# Designing a minibinder against a Bacteroidota N-acetyltransferase

The target is an N-acetyltransferase from Bacteroidota: MNSITYIPQDKDAFALEENGERIAEMIVDIKNGVLSVYHTGVLESAQGRGVGTSLIDAMVAHAREHQLKVFTFCPFVKRHFQRHAFEYADVWLKEE

The starting binder is: NEIFYNEDYGPMTEKEFLNMSYQTTYETTKRKFKKKGWSDKEIKKLADKLYDKTMKDLKKKFPNMDFKSFEVVSAFVRFMLSRFEELLAEQ

Predicted complex (target, then binder):
């Protein structure tokens, strides 16, 4: 069963792996209570499966669990938060 | 009501990659240095330097850069963040 895990080594990332291969990742860092999202990538073969949204769900769950605010450099995540602003109001750090 | 997303760094043309990679670099730099009172011109100069160094790192690791490659895009972001930390230490 596929799971998205937080991997803090060598630049933090949330990753989805299938059959031992990383098929998607979200590159982040966590500093001073802020989770900054820089990039969301999905293998071409895995596109169209809602993986990007699943990565967002995992990242947001992590941020809520650890009382972090999320800053969105990644345009994909930024657009998703903008479209669902009420849902993410508790975690979204729009600007400092 | 599921929305089908084409992730920002999915299959992109070379032009699309170069634009998005530069914008990520610029916005990262701007967020830090705008608050320190740097002008837009100063920020752009620094971001251009960071981007040039990052692209050199990328070319060294991937001499035949395939901009559709998951690994190439992932490496760009990691190299940019590493170079950004070096820039912060110098300033």
């Amino acid at each position: 069963m596929n799971s998205i895990t937080y991997i803090p080594q060598d630049k933090d990332a949330f990753a989805l792996e299938e059959n031992g291969e990383r098929i998607a990742e979200m590159i982040v860092d966590i500093k001073n209570g802020v989770l900054s999202v820089y990039h969301t990538g999905v293998l071409e073969s895995a596109q169209g499966r809602g993986v990007g949204t699943s990565l967002i769900d995992a990242m947001v769950a992590h941020a809520r669990e650890h009382q972090l605010k999320v800053f969105t450099f990644c345009p994909f995540v930024k657009r998703h938060f903008q479209r669902h602003a009420f849902e993410y109001a508790d975690v979204w750090l729009k600007e400092e | 009501n599921e929305i089908f997303y084409n992730e920002d760094y999915g299959p992109m043309t070379e032009k699309e990659f170069l634009n998005m990679s530069y914008q990520t670099t610029y916005e990262t730099t701007k967020r830090k240095f705008k608050k320190k009172g740097w002008s837009d011109k100063e920020i752009k100069k620094l971001a251009d330097k960071l981007y040039d160094k990052t692209m050199k790192d990328l070319k060294k690791k991937f001499p035949n850069m395939d901009f559709k490659s998951f690994e190439v895009v992932s490496a760009f972001v990691r190299f940019m963040l590493s170079r950004f930390e070096e820039l912060l230490a110098e300033q």

All structures and outcomes here come from computer predictions, and none is measured in an assay.

## The third helix and the N-terminal loop

The first variant combines two swaps in the binder's third helix, S74->K and S82->W. S74 hydrogen-bonds to target E25, while S82 has no consistent contact. The pair is predicted to bind far more weakly. K74 forms a salt bridge with E25 and W82 finds no lasting partner, but the binder shifts and its R31 loses target F71 and F73. The larger side chains may not fit the original pose, though neither can be blamed alone.

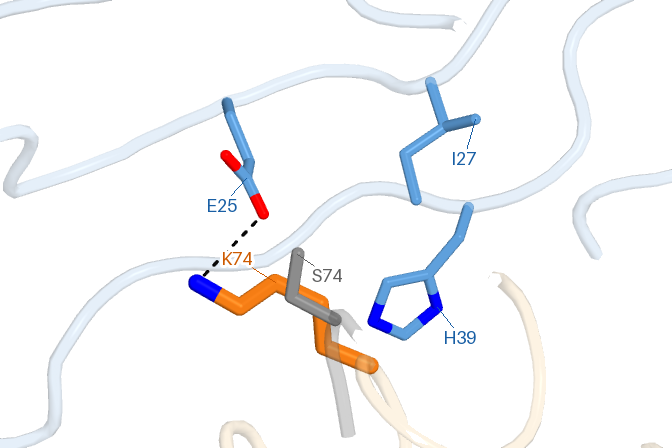
The S74->K swap near target E25, I27 and H39, with the old side chain in gray, the new one in orange and target residues in blue. In every panel, a dashed line is a polar contact in that particular model; the text goes by what most predictions agree on, which may be fewer bonds.

E7->R reverses a charge in the binder's N-terminal loop, where E7 hydrogen-bonds to the backbone of target G52 and rests against F76. This variant comes out behind in the prediction. R7 only grazes F76, and the pose moves, bringing binder Y9 to target Q47. G52 lies near the start of a helix, where exposed backbone NH groups probably suit a carboxylate better than arginine.

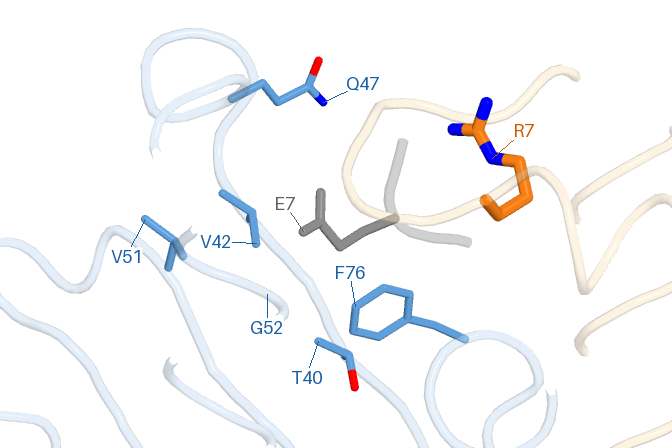
E7->R beside target V51, G52 and F76.

Next, P11->Y in the loop accompanies F70->Y in the third helix. P11 only brushes target Q47, whereas F70 lies across target R22 through E25 and G41 through L43. Predicted binding is much weaker. Y11 gains a hydrogen bond to target E44, but Y70 retains only E25, G41 and L43. The added hydroxyl may fit this surface poorly, although losing the rigid proline could also matter.

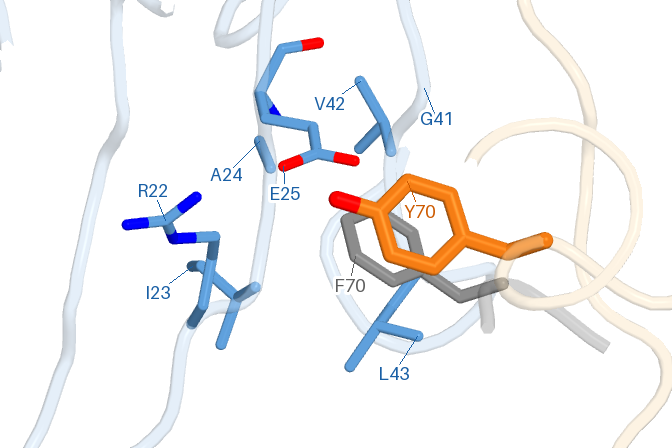
F70->Y among target R22 to E25 and G41 to L43.

## The first helix at target F73

E27->D shortens a side chain in the binder's first helix that leans on target F73. The prediction is essentially unchanged. D27 still reaches the ring, and binder Y5 picks up target H39, so glutamate's extra length seems unnecessary. The parent sequence, meaning the best design so far, remains the starting one.

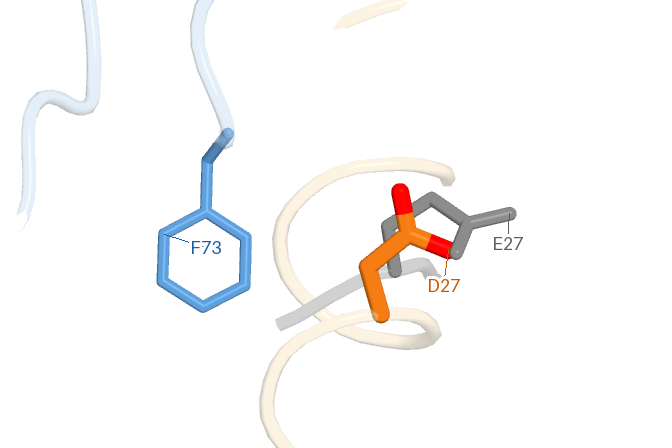
E27->D next to target F73.

E27->R puts a positive charge at the same contact with F73. This variant comes out level with the parent sequence. R27 keeps F73, hydrogen-bonds to the backbone of target T72 and F73, and pairs with target E95. However, it also approaches the positive target K78, and binder R31 loses F73. These gains and losses may cancel, and the swap is not kept.

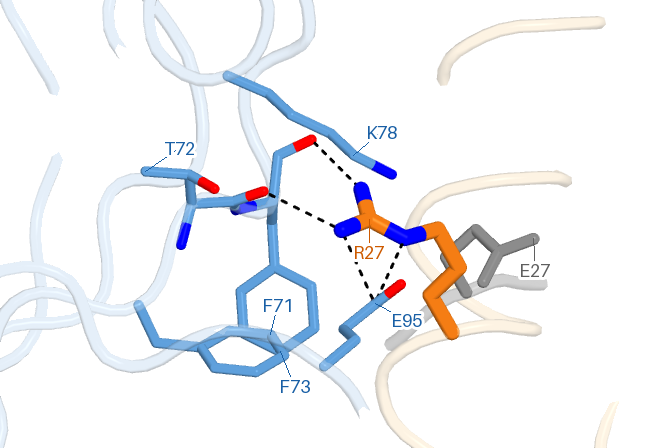
E27->R with target T72, F73, K78 and E95.

## The contact with target Y38

L81->E replaces a leucine in the binder's third helix that sits against target Y38. The variant falls far behind in the prediction. It has no reliable placement on the target, so its contacts cannot be read. A plausible cause is the cost of pressing a charged carboxylate into a hydrophobic contact, with the acidic target D29 nearby.

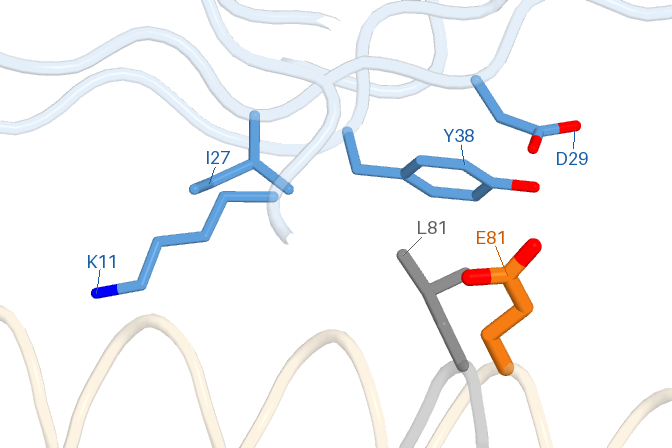
L81->E near target I27, D29 and Y38.

## The loop along target H39 to E44

G10->Y adds a large side chain to the binder's loop, where glycine makes no lasting contact. This variant is predicted to bind more tightly and becomes the parent sequence. In a shifted pose, Y10 hydrogen-bonds to target H39, lies against G41 and L43, and forms backbone-to-backbone hydrogen bonds with V42 and E44. Binder D8 trades its salt bridge with target R79 for contact with H39. The tyrosine seems to help the loop settle along the target's strand.

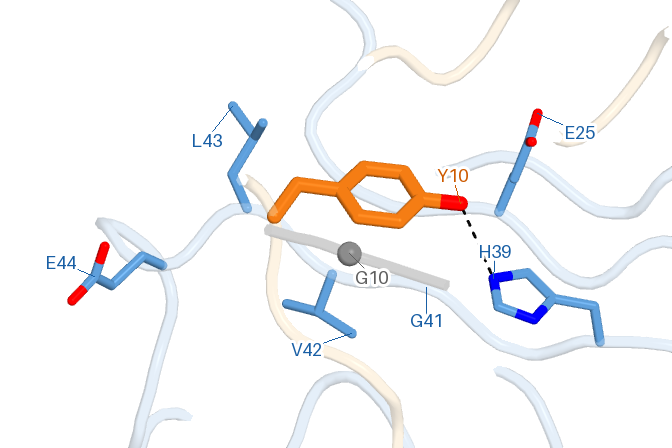
G10->Y near target H39 and G41 to E44, with the old binder laid onto the new pose.

Y10->A cuts that tyrosine, which spans target H39 and G41 to E44, down to a methyl group. Now the prediction is for weaker binding. A10 merely skims target Q47, and binder E7 loses target T40, V42 and F76. Alanine is probably too small to support this arrangement of the loop, so Y10 stays.

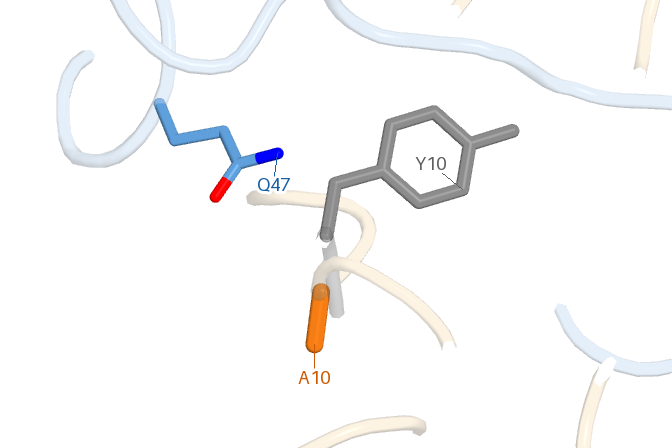
Y10->A near target Q47, with the old binder laid onto the new pose.

## The first helix at target Y38, F71 and F73

T24->V exchanges a hydroxyl for a methyl group where the binder's first helix meets target Y38. The variant comes out ahead in the prediction and is carried forward. V24 keeps the Y38 contact, and binder M12 gains target H39. Threonine and valine have nearly the same shape, so the benefit likely comes from presenting a fully nonpolar surface to the aromatic ring.

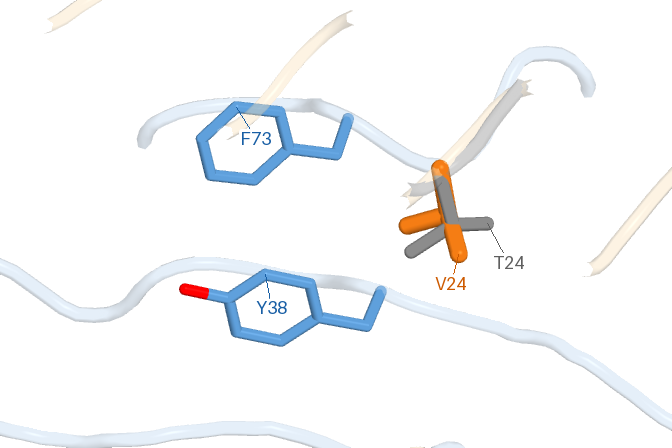
T24->V beside target Y38 and F73.

E16->D and E27->V arrive together in the first helix. E16 has no regular target partner, and E27 touches F73. Tighter binding is predicted, and both swaps enter the parent sequence. D16 meets target P75, as does binder Y10, while V27 contacts both F71 and F73. A hydrophobic side chain plausibly suits the two phenylalanines, but neither swap is tried alone, so the gain belongs to the pair.

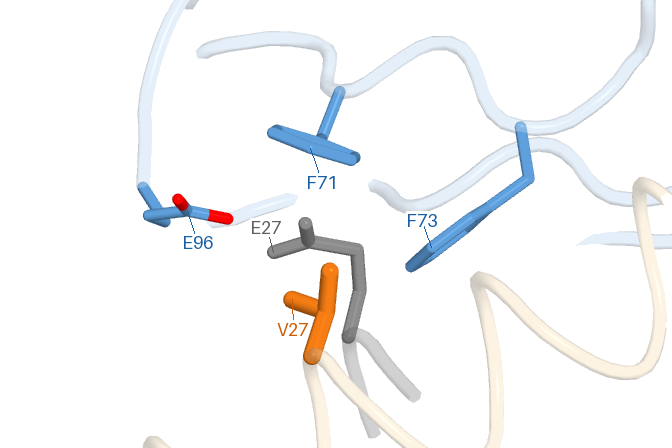
E27->V near target F71, F73 and E96, with the old binder laid onto the new pose.

## The third helix and the loop across the target's strands

R78->K keeps a positive charge in the binder's third helix. R78 forms salt bridges with target D10 and E25, hydrogen-bonds to the D10 backbone and touches I27. The predicted binding hardly moves. K78 retains I27 and still sits near the positive target R22, but loses the bridges and the hydrogen bond. Those interactions apparently add little, perhaps because water competes for them. R78 is retained.

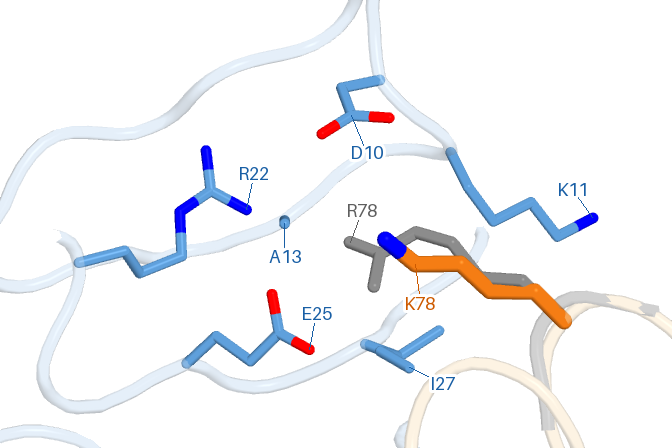
R78->K with target D10, R22, E25 and I27.

The next variant pairs Y9->R in the loop with V77->H in the third helix. In this parent sequence, Y9 hydrogen-bonds to the backbone of target T40 and V42 and also contacts G41, Q47 and F76. V77 rests on target I27 and H39. The pair is predicted to bind much more weakly. H77 keeps both neighbors, but R9 has only a glancing contact with Q47. The pose shifts, with binder Y10 and M12 losing target P75. Loss of the tyrosine anchor is the likelier cause, though a polar histidine at 77 may contribute.

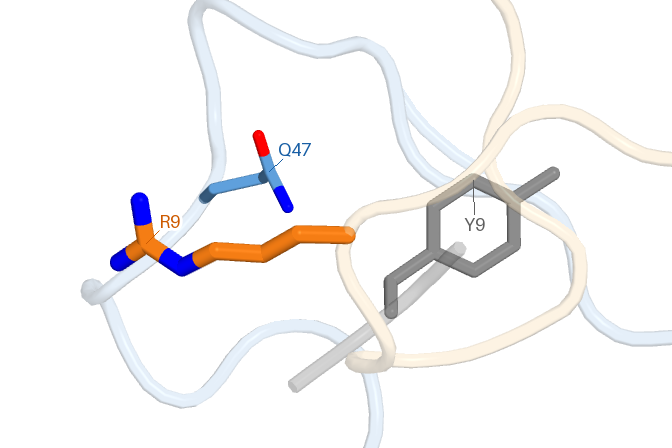
Y9->R near target Q47, with the old binder laid onto the new pose.

Y10->V in the loop comes with V27->T in the first helix. Y10 by now lies against target P75 and F76, and V27 against F71 and F73. The prediction shows no clear difference, and neither swap is kept. V10 only just reaches target R79, while T27 holds both phenylalanines. The ring at position 10 therefore seems dispensable in this parent sequence, perhaps because Y9 now grips the strand.

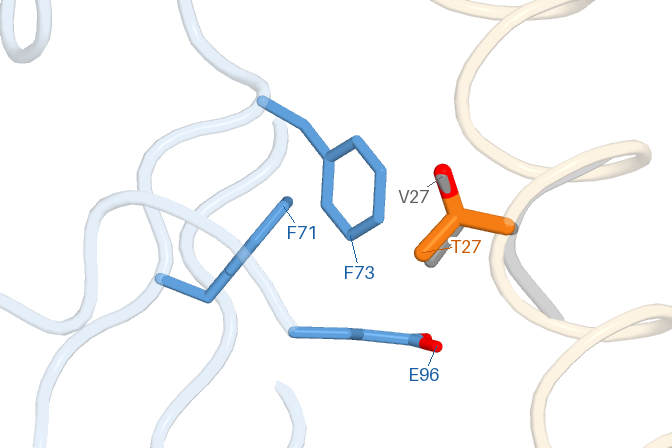
V27->T beside target F71, F73 and E96.

## The first helix and its edge

K30->H alters a binder residue that makes only slight contact with target E96. The variant comes out about even and is set aside. H30 has no persistent partner, which suggests that this position lies outside the working interface.

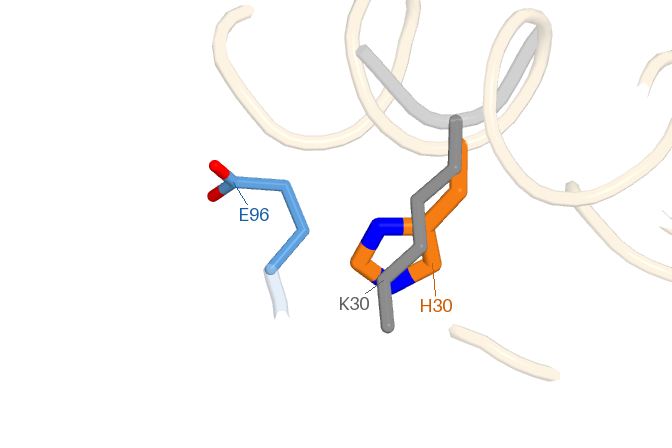
K30->H near target E96.

V24->I adds a carbon to the binder side chain that now touches both target Y38 and F73. Predicted binding stays much the same. I24 keeps both rings, and binder M20 gains Y38. The site appears to accept either branched hydrophobic residue, and V24 remains.

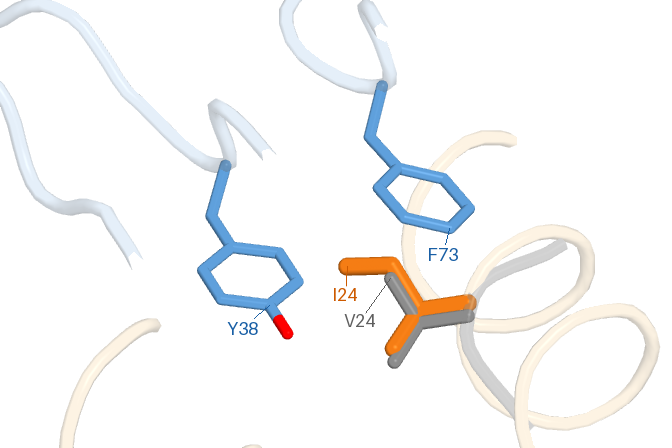
V24->I with target Y38 and F73.

V27->I and R31->I both change the first helix. V27 contacts target F71 and F73, while R31 now only brushes S36 and F71. The pair neither gains nor loses appreciably in the prediction, and is not adopted. I27 meets the same two rings and I31 has no lasting contact, so extra hydrophobic bulk seems to find little more to cover.

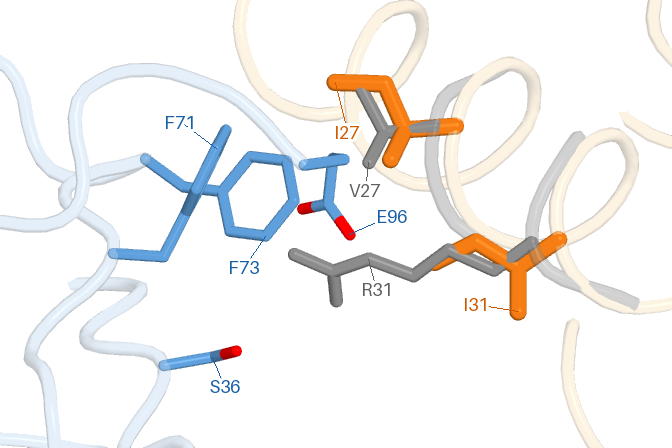
V27->I and R31->I near target S36, F71, F73 and E96.

R31->K in the first helix is combined with L81->M in the third. R31 skims target S36 and F71, and L81 rests on Y38. This variant ties with the parent sequence in the prediction, and neither swap is kept. K31 lightly touches target N32 and E96, while M81 keeps Y38 and adds I27. Set beside the glutamate result, this suggests that position 81 needs nonpolar character more than leucine's exact shape.

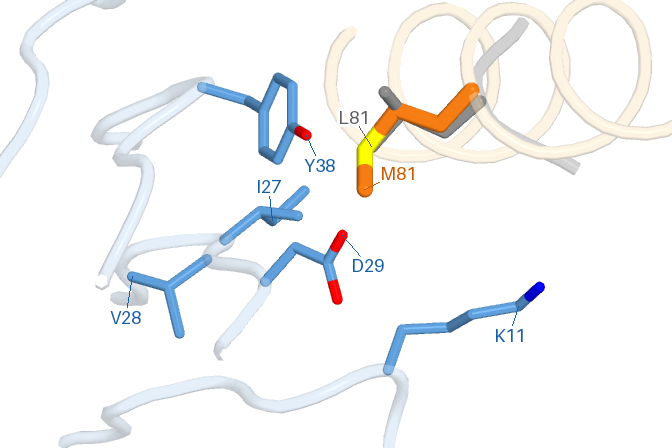
L81->M near target I27 and Y38.

## The whole interface

The best design carries G10->Y, E16->D, T24->V and E27->V. It is predicted to bind far more tightly than the starting binder, and its modelled interface is confident.

Its sequence is: NEIFYNEDYYPMTEKDFLNMSYQVTYVTTKRKFKKKGWSDKEIKKLADKLYDKTMKDLKKKFPNMDFKSFEVVSAFVRFMLSRFEELLAEQ

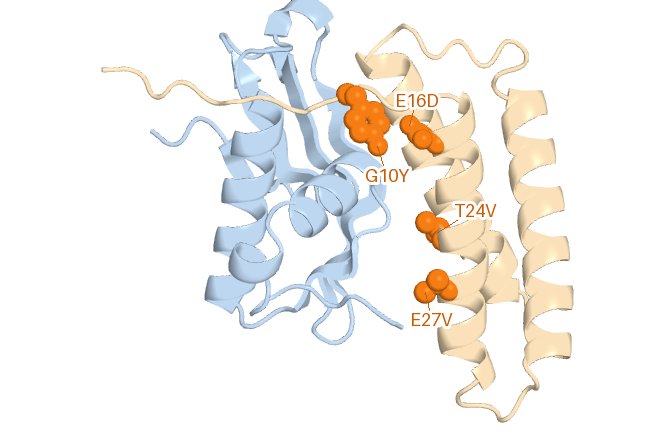
The final complex, with the target in pale blue, the binder in pale orange and side chains that differ from the start as orange spheres.

The predictions favor a binder that covers the target's aromatic and nonpolar surfaces with closely fitting side chains. In the first helix, that means valine or isoleucine at 24 against target Y38 and F73. Position 27, against target F71 and F73, is more forgiving, with valine favored in combination with D16. In the third helix, they favor leucine or methionine at 81 on target Y38. Binder F70, S74 and V77 are best left in place on the target's strands, although each is tested only in a double swap.

In the loop, the predictions favor an acidic residue at 7 for the target backbone at G50 to G52, tyrosine at 9 along target T40 to V42, and more bulk than glycine or alanine at 10. They argue against arginine at 7, glutamate at 81 and, less certainly, arginine at 9, tyrosine at 70 or lysine at 74. Binder positions 30 and 31 tolerate change, and the salt bridges formed at 27 and 78 bring no clear predicted benefit.